Client: Which surface of HypA, a hydrogenase maturation factor from a Chloroflexota bacterium, does this nanobody cover?

The target sequence: MHELGIAQEMLKVALEYATKNNASHITQFSVAMSAAADESEESLKFHFEHVTRGTIAEGARVDITRVPVPVKCLECGNDFEWTPELIACPKCASPRIRALPQDEFKLTSIEVE

The starting nanobody: QVQLQESGGGLVQAGGSLRLSCVASGRIYSNGMMVWFRQAPGKERKFVAAIRKDRTAYAESVKGRFTISRDNAKNTVHLQMNSLKPEDTAVYYCHSLYLLYNREYWGKGTQVTVSS

A model of the two together, with the target as the first chain:
């Protein structure tokens, strides 16, 4: 499962950070999720609950923020931020667009006690 | 990887109708965009219609005459073309784009010829 592997990797990074900073508990994960990603927020949250059991992150909140995709239009060269309501370039109406590199998911911060 | 296969092209008299289909073999992302393009001889490939989830867009020259639709269960996109004109004569290409990874695929095209 793709989301399970993502949650496991984010937990690993979070635990390493929490240990380095002598934290006793992780209370929140903040995750950036690409607006173009196909996965559901609920599925990711479910897997976080599972992988955090028995760790200092058990019970942590998971905050997910949808992040626009920086894109370039292949027809007119326009640079814009793509969000799901757009079906084409807002300048020339071409659907031929190209995304700049972006992570599907990124752990942006954690909160600790 | 994805392969796109168009069908439904052919010869039709002006005023007639055709229904194009594009079947995808392989995974098509639900958040991906499916587009019909067309290319007349000696001209650039031009946008015809696009669909993503429940949103559609049409080139001005085909609005009201063409309808794009998607059947996710069958991994198929359709283009219903009504009131066909000789200027609609072109090779029609199916195109798929998943923006997150810039994964795009093109079909080999299907010929539509509208006689006057």
């Amino acid at each position: 499962m793709h989301e399970l592997g993502i949650a496991q990797e984010m937990l690993k990074v979070a635990l390493e950070y929490a240990t380095k900073n002598n934290a006793s508990h992780i209370t929140q994960f903040s995750v950036a999720m690409s607006a173009a990603a196909d996965e559901s927020e609920e599925s990711l949250k479910f897997h976080f609950e599972h992988v955090t059991r028995g760790t200092i992150a058990e019970g942590a909140r998971v905050d997910i923020t949808r992040v626009p995709v920086p894109v370039k239009c292949l027809e007119c060269g326009n640079d814009f931020e793509w969000t799901p309501e757009l079906i084409a370039c807002p300048k020339c109406a071409s659907p031929r667009i190209r995304a700049l590199p972006q992570d599907e998911f990124k752990l942006t911060s954690i909160e600790v006690e | 990887q994805v392969q796109l296969q168009e069908s439904g092209g052919g010869l039709v008299q002006a005023g007639g109708s055709l229904r194009l289909s594009c079947v995808a073999s392989g995974r098509i992302y639900s958040n991906g965009m499916m587009v019909w393009f067309r290319q007349a001889p000696g001209k650039e490939r031009k946008f015809v219609a696009a669909i993503r989830k429940d949103r559609t867009a049409y080139a001005e020259s085909v609005k009201g005459r063409f309808t794009i639709s998607r059947d996710n269960a069958k991994n198929t996109v359709h283009l219903q073309m009504n009131s066909l004109k000789p200027e609609d004569t072109a090779v029609y290409y199916c195109h798929s784009l998943y923006l997150l990874y810039n994964r795009e695929y093109w079909g080999k095209g299907t010929q539509v010829t509208v006689s006057s």

Consultant: It covers a largely hydrophobic patch around target Trp82, Ile87, Pro95 and Ile97, and an acidic area around target Asp38 and Glu104. Numbering is sequential along each chain. All structures and binding effects here are computed, not measured.

Client: What is your verdict on p.Arg52Tyr/p.Arg55Lys in the binder's CDR2?

Consultant: Favourable; predicted binding rises, and this becomes the reference. Binder Tyr52 gives up arginine's hydrogen bond to the target Pro84 backbone, but still lies against Trp82 and Pro84 and adds Ile87. Binder Lys55 stays against target Glu85. An aromatic ring plausibly suits this nonpolar patch, though neither edit is isolated.

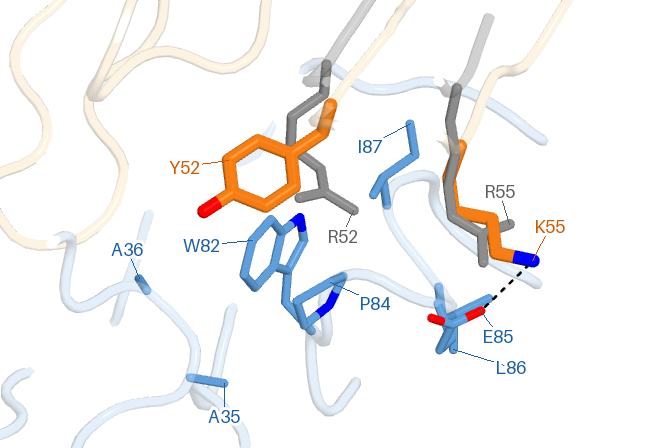
The p.Arg52Tyr/p.Arg55Lys site by target Trp82, Pro84, Glu85 and Ile87, with old side chains gray, new ones orange and target residues blue. Only one of the repeated predictions is pictured each time, with dashes for its possible hydrogen bonds; a bond that most other predictions lack is treated as absent in the text.

Client: Does p.Leu99Ile/p.Asn102Ile, in CDR3, loosen the hold?

Consultant: Yes, the predicted hold is much weaker. Binder Leu99 nestles among target Val69, Val71, Trp82, Ile97 and Ala99; isoleucine keeps only Val69 and Trp82, adding Ala36. Binder Ile102 loses asparagine's hydrogen bond to the target Ala99 backbone. Either loss could matter.

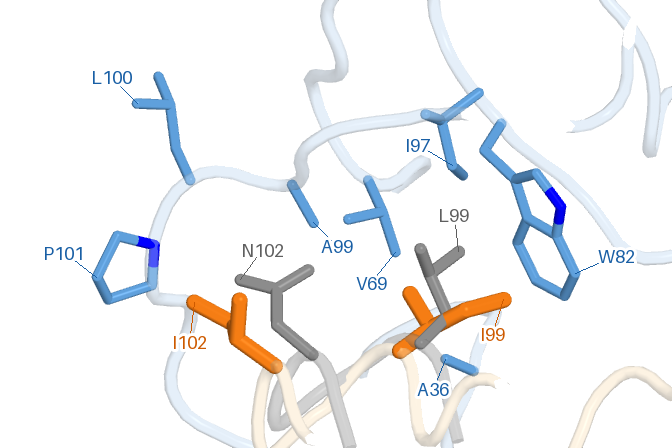
The p.Leu99Ile/p.Asn102Ile sites with target Val69, Trp82, Ile97 and Ala99.

Client: Is p.Tyr52Phe/p.Leu97Ser expected to enhance or reduce affinity?

Consultant: Expected to reduce it sharply. Binder Phe52 keeps tyrosine's partners, while small, polar Ser97 loses leucine's contact with target Ile97. That lost packing is the visible suspect, but the missing hydroxyl may also count.

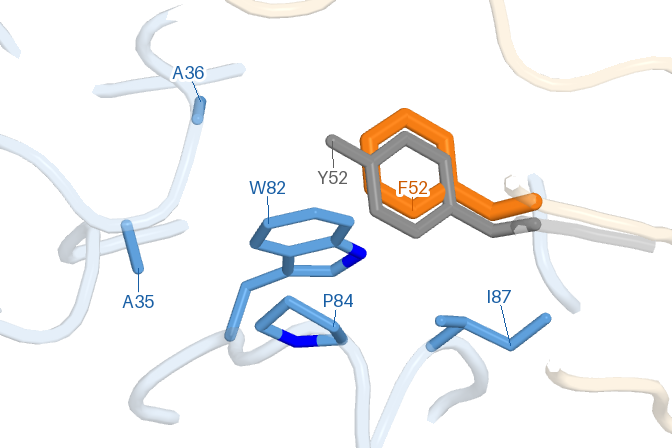
The p.Tyr52Phe edit beside target Trp82, Pro84 and Ile87.

Client: How do you judge p.Met33Val in CDR1?

Consultant: Unfavourable; predicted binding falls. Binder Met33 spans target Ile87, Pro95 and Ile97, whereas the shorter valine only grazes target Trp82.

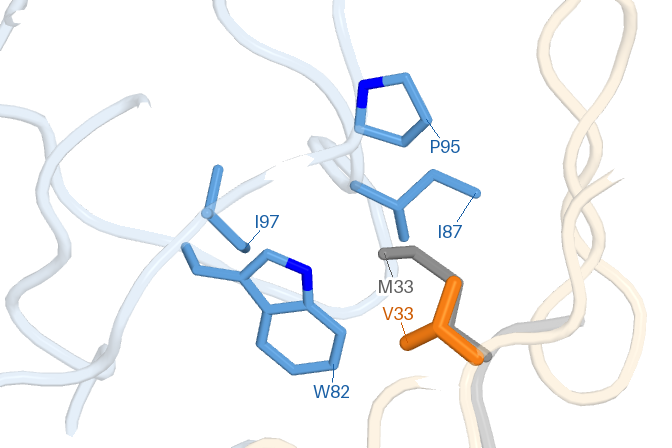
The p.Met33Val edit among target Trp82, Ile87, Pro95 and Ile97.

Client: Does p.Ile51Phe/p.Leu99Phe weaken the grip?

Consultant: Yes, greatly, in the prediction. Binder position 51 loses a faint contact with target Ile87. Binder Phe99 keeps most of leucine's partners and gains a backbone hydrogen bond with target Ala99, but loses Val69. Binder Met33 and Tyr52 also shed contacts, so added bulk may shift the fit.

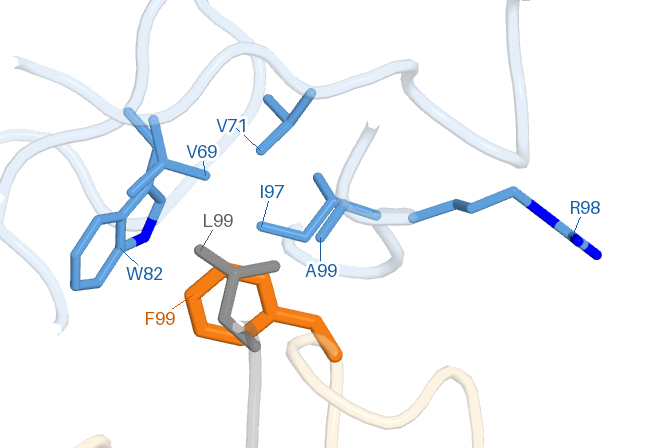
The p.Leu99Phe edit among target Val69, Val71, Trp82, Ile97 and Ala99.

Client: Which way should p.Lys55Thr move affinity?

Consultant: It is expected to enhance it, and becomes the reference. Binder Lys55 merely rests against target Glu85. Threonine keeps that contact, adds Ile87 and hydrogen-bonds to the Pro84 backbone. A compact side chain with both hydroxyl and methyl groups seems to suit this target loop.

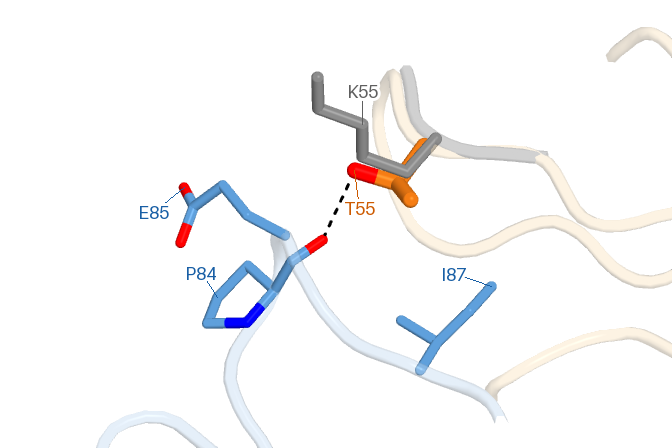
The p.Lys55Thr edit beside target Pro84, Glu85 and Ile87.

Client: What is the verdict on p.Met33Ile?

Consultant: Neutral; predicted binding is about flat, and the reference stands. Binder Ile33 trades target Ile87, Pro95 and Ile97 for Trp82. Valine loses the same partners and fares worse, so isoleucine's fuller contact with Trp82 may compensate.

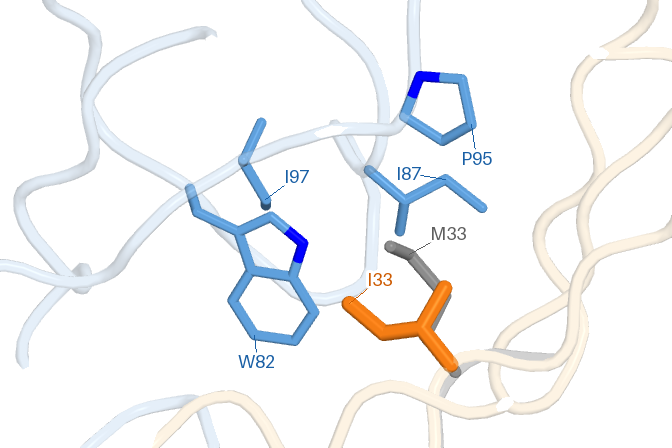
The p.Met33Ile edit among target Trp82, Ile87, Pro95 and Ile97.

Client: Does p.Asp54Gly/p.Thr55Gly reduce the hold?

Consultant: Yes, the modelled hold is reduced. Binder position 54 has no stable target contact either way. Binder Gly55 loses threonine's hydrogen bond and only brushes target Pro84 and Ile87. Paired glycines may also make CDR2 floppier.

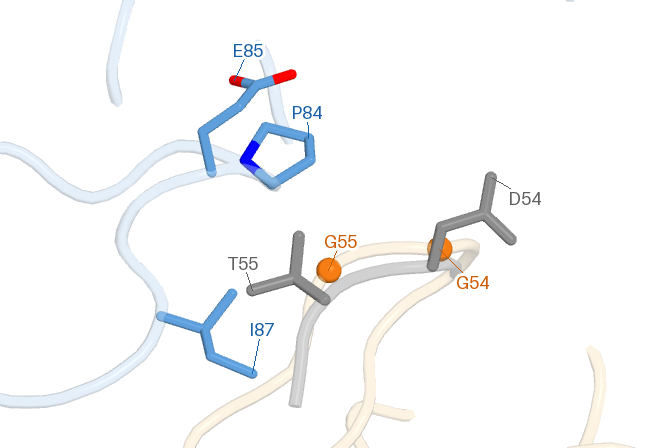
The p.Asp54Gly/p.Thr55Gly site near target Pro84, Glu85 and Ile87.

Client: Would p.Tyr52Arg/p.Tyr101Gly raise or lower affinity?

Consultant: It is expected to lower it greatly. Binder Arg52 loses target Ile87, Gly101 loses tyrosine's hydrogen bond to target Glu104, and binder Thr55 loses its own hydrogen bond. New CDR1 bonds to target Ala37 and Asp38 apparently cannot compensate.

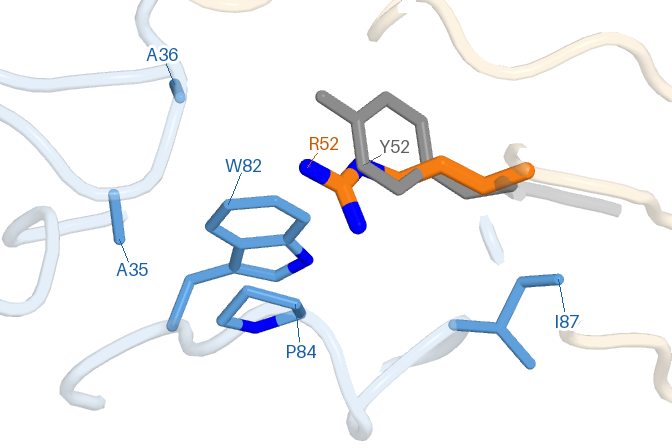
The p.Tyr52Arg edit beside target Trp82, Pro84 and Ile87.

Client: How would you rate p.Ala57Phe/p.Leu99Val?

Consultant: Neutral; predicted binding hardly moves, so the reference stays. Binder Val99 loses target Val69, Val71 and Ala99 while gaining Ala36. Binder Phe57 extends alanine's contact with target Ile87 to Ala88 and Ala93. A gain may be offsetting a loss.

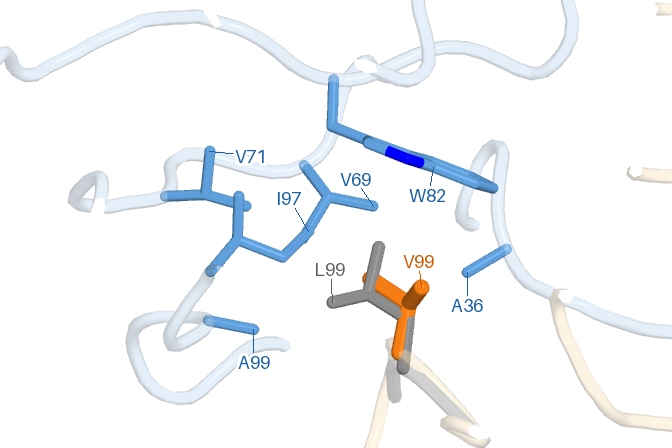
The p.Leu99Val edit among target Ala36, Val69, Val71, Trp82 and Ile97.

Client: Does p.Tyr52Met/p.Asn102Val loosen the hold?

Consultant: Yes, the predicted outcome is far worse. The edits remove the binder's ring against target Trp82 and its amide beside target Ala99. The complex cannot be modelled reliably, so there are no new contacts to interpret.

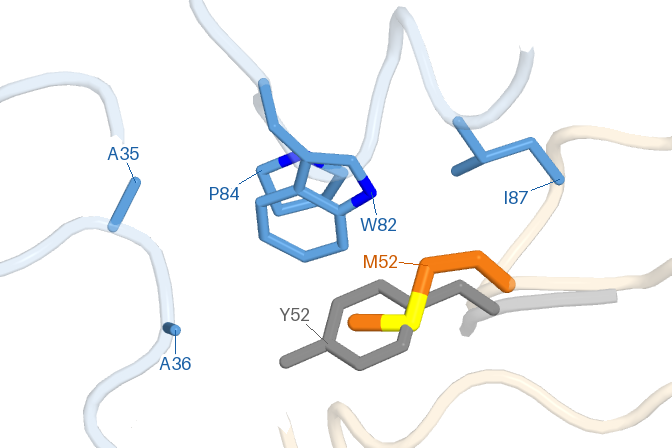
The p.Tyr52Met site with target Trp82, Pro84 and Ile87.

Client: Is p.Ala50Asn/p.Tyr52Phe likely to enhance or reduce affinity?

Consultant: Expected to reduce it. Binder Asn50 keeps target Pro95 and adds a hydrogen bond to the Ile87 backbone, and Phe52 keeps tyrosine's partners. However, binder Met33 loses target Ile97 and binder Ala57 loses target Ile87. The contacts do not settle which edit is responsible.

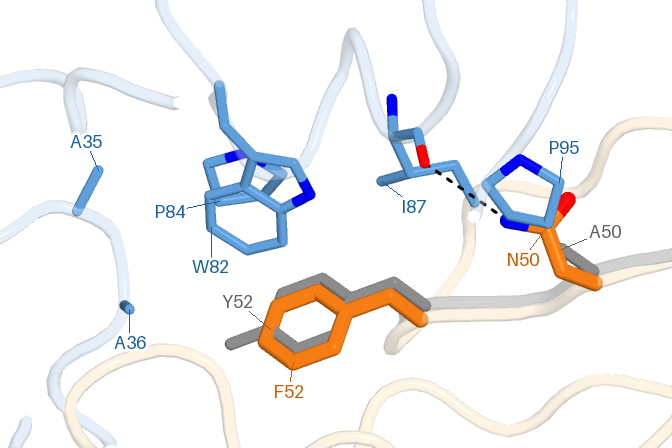
The p.Ala50Asn/p.Tyr52Phe sites with target Trp82, Pro84, Ile87 and Pro95.

Client: What is your verdict on p.Leu100Arg/p.Glu104Asp?

Consultant: Favourable; predicted binding rises, making this the reference. Binder Leu100 rests against target Glu104; arginine forms salt bridges with target Asp38, Glu39 and Glu104 and lies along Ala36 and Ala37. Binder Tyr98 gains a hydrogen bond to target Asp38, while binder Tyr101 loses its bond to target Glu104. The binder's own residue 104, once shortened, loses a salt bridge to target Arg96. Charge matching at the acidic cluster probably drives the gain, though the edits come together.

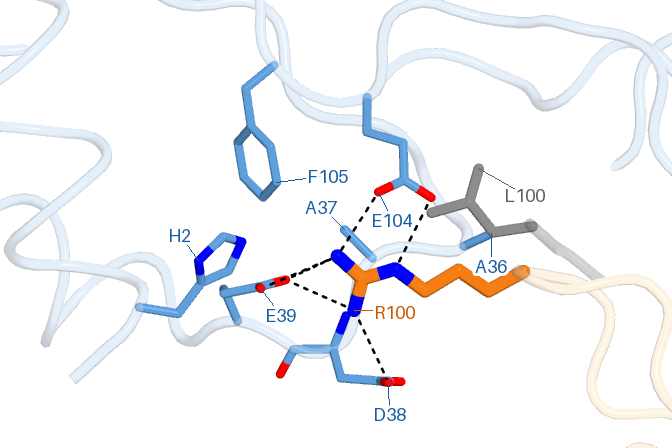
The p.Leu100Arg edit beside target Ala36, Ala37, Asp38, Glu39 and Glu104.

Client: Does p.Tyr52Asp/p.Thr55Met weaken the grip?

Consultant: Yes, the predicted grip is far weaker. Binder Asp52 loses target Trp82 and Pro84, keeping only Ile87, and Met55 loses the hydrogen bond to the target Pro84 backbone. A carboxylate probably sits poorly on this nonpolar patch near target Glu85.

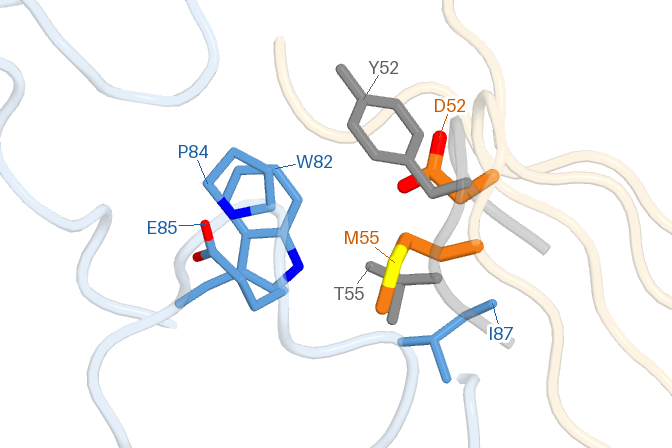
The p.Tyr52Asp/p.Thr55Met site by target Trp82, Pro84, Glu85 and Ile87.

Client: Should p.Asn102Phe enhance or reduce affinity?

Consultant: It is expected to reduce it severely. Binder Phe102 contacts target Ile97 and Ala99 but loses Arg98 and the hydrogen bond to the Ala99 backbone. Binder Leu99 also loses target Val69, Val71 and Ala99. This single edit suggests asparagine helps seat CDR3 against the target strand.

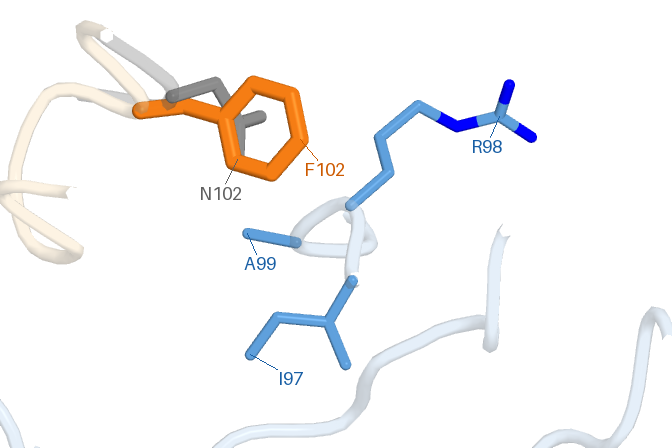
The p.Asn102Phe edit beside target Ile97, Arg98 and Ala99.

Client: How do you judge p.Thr55Phe/p.Ala57Met?

Consultant: Unfavourable; predicted binding drops. Binder Met57 presses more fully on target Ile87 and Ala88, but Phe55, lying against target Pro84 and Glu85, loses Ile87 and threonine's hydrogen bond. Extra packing seemingly does not replace that polar anchor.

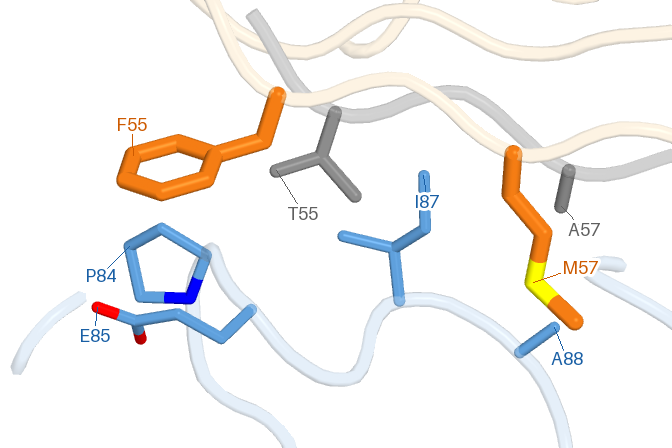
The p.Thr55Phe/p.Ala57Met sites with target Pro84, Glu85, Ile87 and Ala88.

Client: Does p.Leu99Tyr reduce the hold?

Consultant: Yes, the modelled hold falls steeply. Binder Tyr99 gains a hydrogen bond to target Trp82 and keeps Ile97, but loses Val69, Val71 and Ala99. The large, polar-tipped ring seems to fit this hydrophobic pocket less well than leucine.

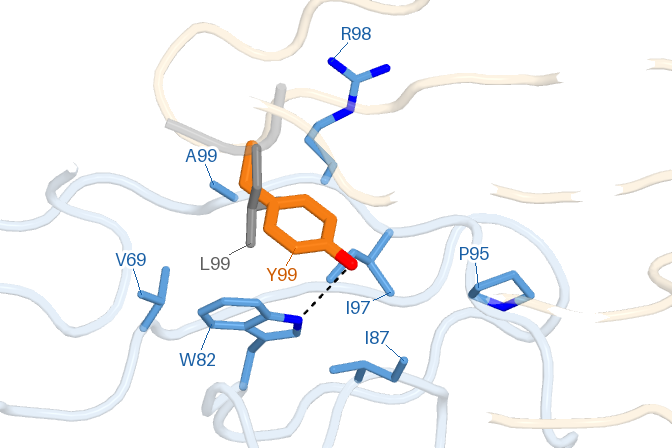
The p.Leu99Tyr edit among target Val69, Trp82, Ile97 and Ala99.

Client: Which way would p.Thr56Gly/p.Asn102Pro move affinity?

Consultant: It is expected to fall a long way. Binder position 56 skims target Ile87 either way. Binder Pro102 loses asparagine's contacts with target Arg98 and Ala99, including the hydrogen bond. Binder Leu97, Tyr98 and Leu99 also lose contacts, suggesting that proline distorts CDR3.

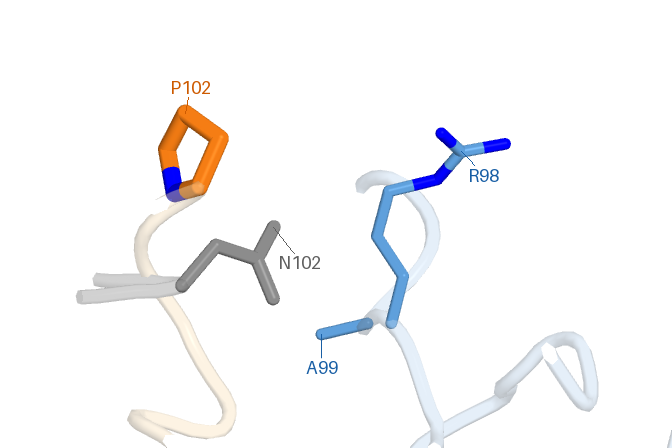
The p.Asn102Pro edit near target Arg98 and Ala99.

Client: What is the verdict on p.Tyr52Thr/p.Leu97Ala?

Consultant: Strongly unfavourable; predicted binding plunges. Binder Thr52 scarcely reaches target Trp82 and Pro84 and loses Ile87, while binder Ala97 loses target Ile97. Binder Val35 and Ala50 also leave target Pro95. Shrinking both side chains probably leaves the hydrophobic patch poorly covered.

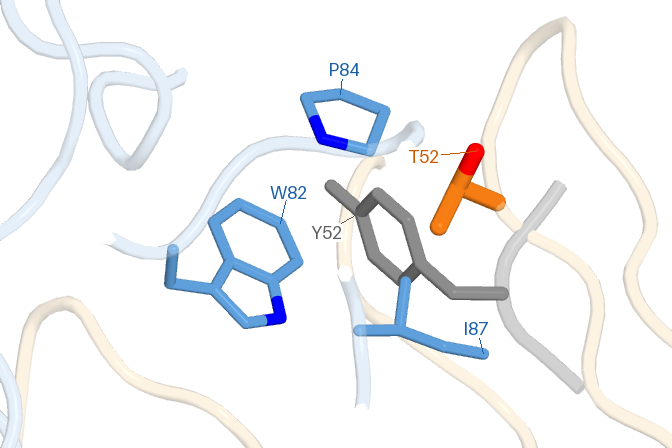
The p.Tyr52Thr edit near target Trp82, Pro84 and Ile87.

Client: Which design comes out best overall?

Consultant: The one carrying p.Arg52Tyr/p.Arg55Thr/p.Leu100Arg/p.Glu104Asp. Its predicted binding is far better than the starting nanobody's, and its interface is modelled with confidence.

Its sequence: QVQLQESGGGLVQAGGSLRLSCVASGRIYSNGMMVWFRQAPGKERKFVAAIYKDTTAYAESVKGRFTISRDNAKNTVHLQMNSLKPEDTAVYYCHSLYLRYNRDYWGKGTQVTVSS

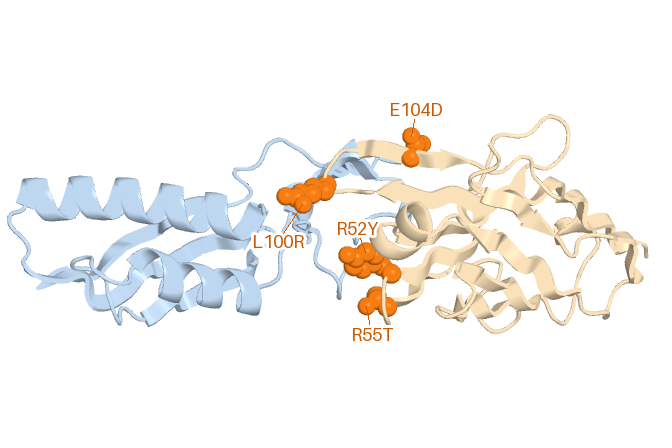
The whole final complex, with the target pale blue, the binder pale orange and side chains that differ from the start as orange spheres.

Client: So what does this target want from a binder?

Consultant: The predictions favour a hydrophobic centre flanked by polar anchors. In the centre, binder Leu99 fills the pocket around target Val69, Val71 and Trp82, binder Tyr52 covers target Trp82, Pro84 and Ile87, and binder Leu97 meets target Ile97. Binder position 33 takes methionine or isoleucine. For anchors, they favour binder Thr55 and Asn102, bonded to the backbones of target Pro84 and Ala99, and binder Arg100 facing target Asp38, Glu39 and Glu104.

They disfavour aromatic rings at binder position 99, valine at 33, side chains unable to hydrogen-bond at 55 or 102, small ones at 97, and replacing Tyr52. The support for binder positions 52, 97 and 100 is less direct, because each changes only alongside another edit.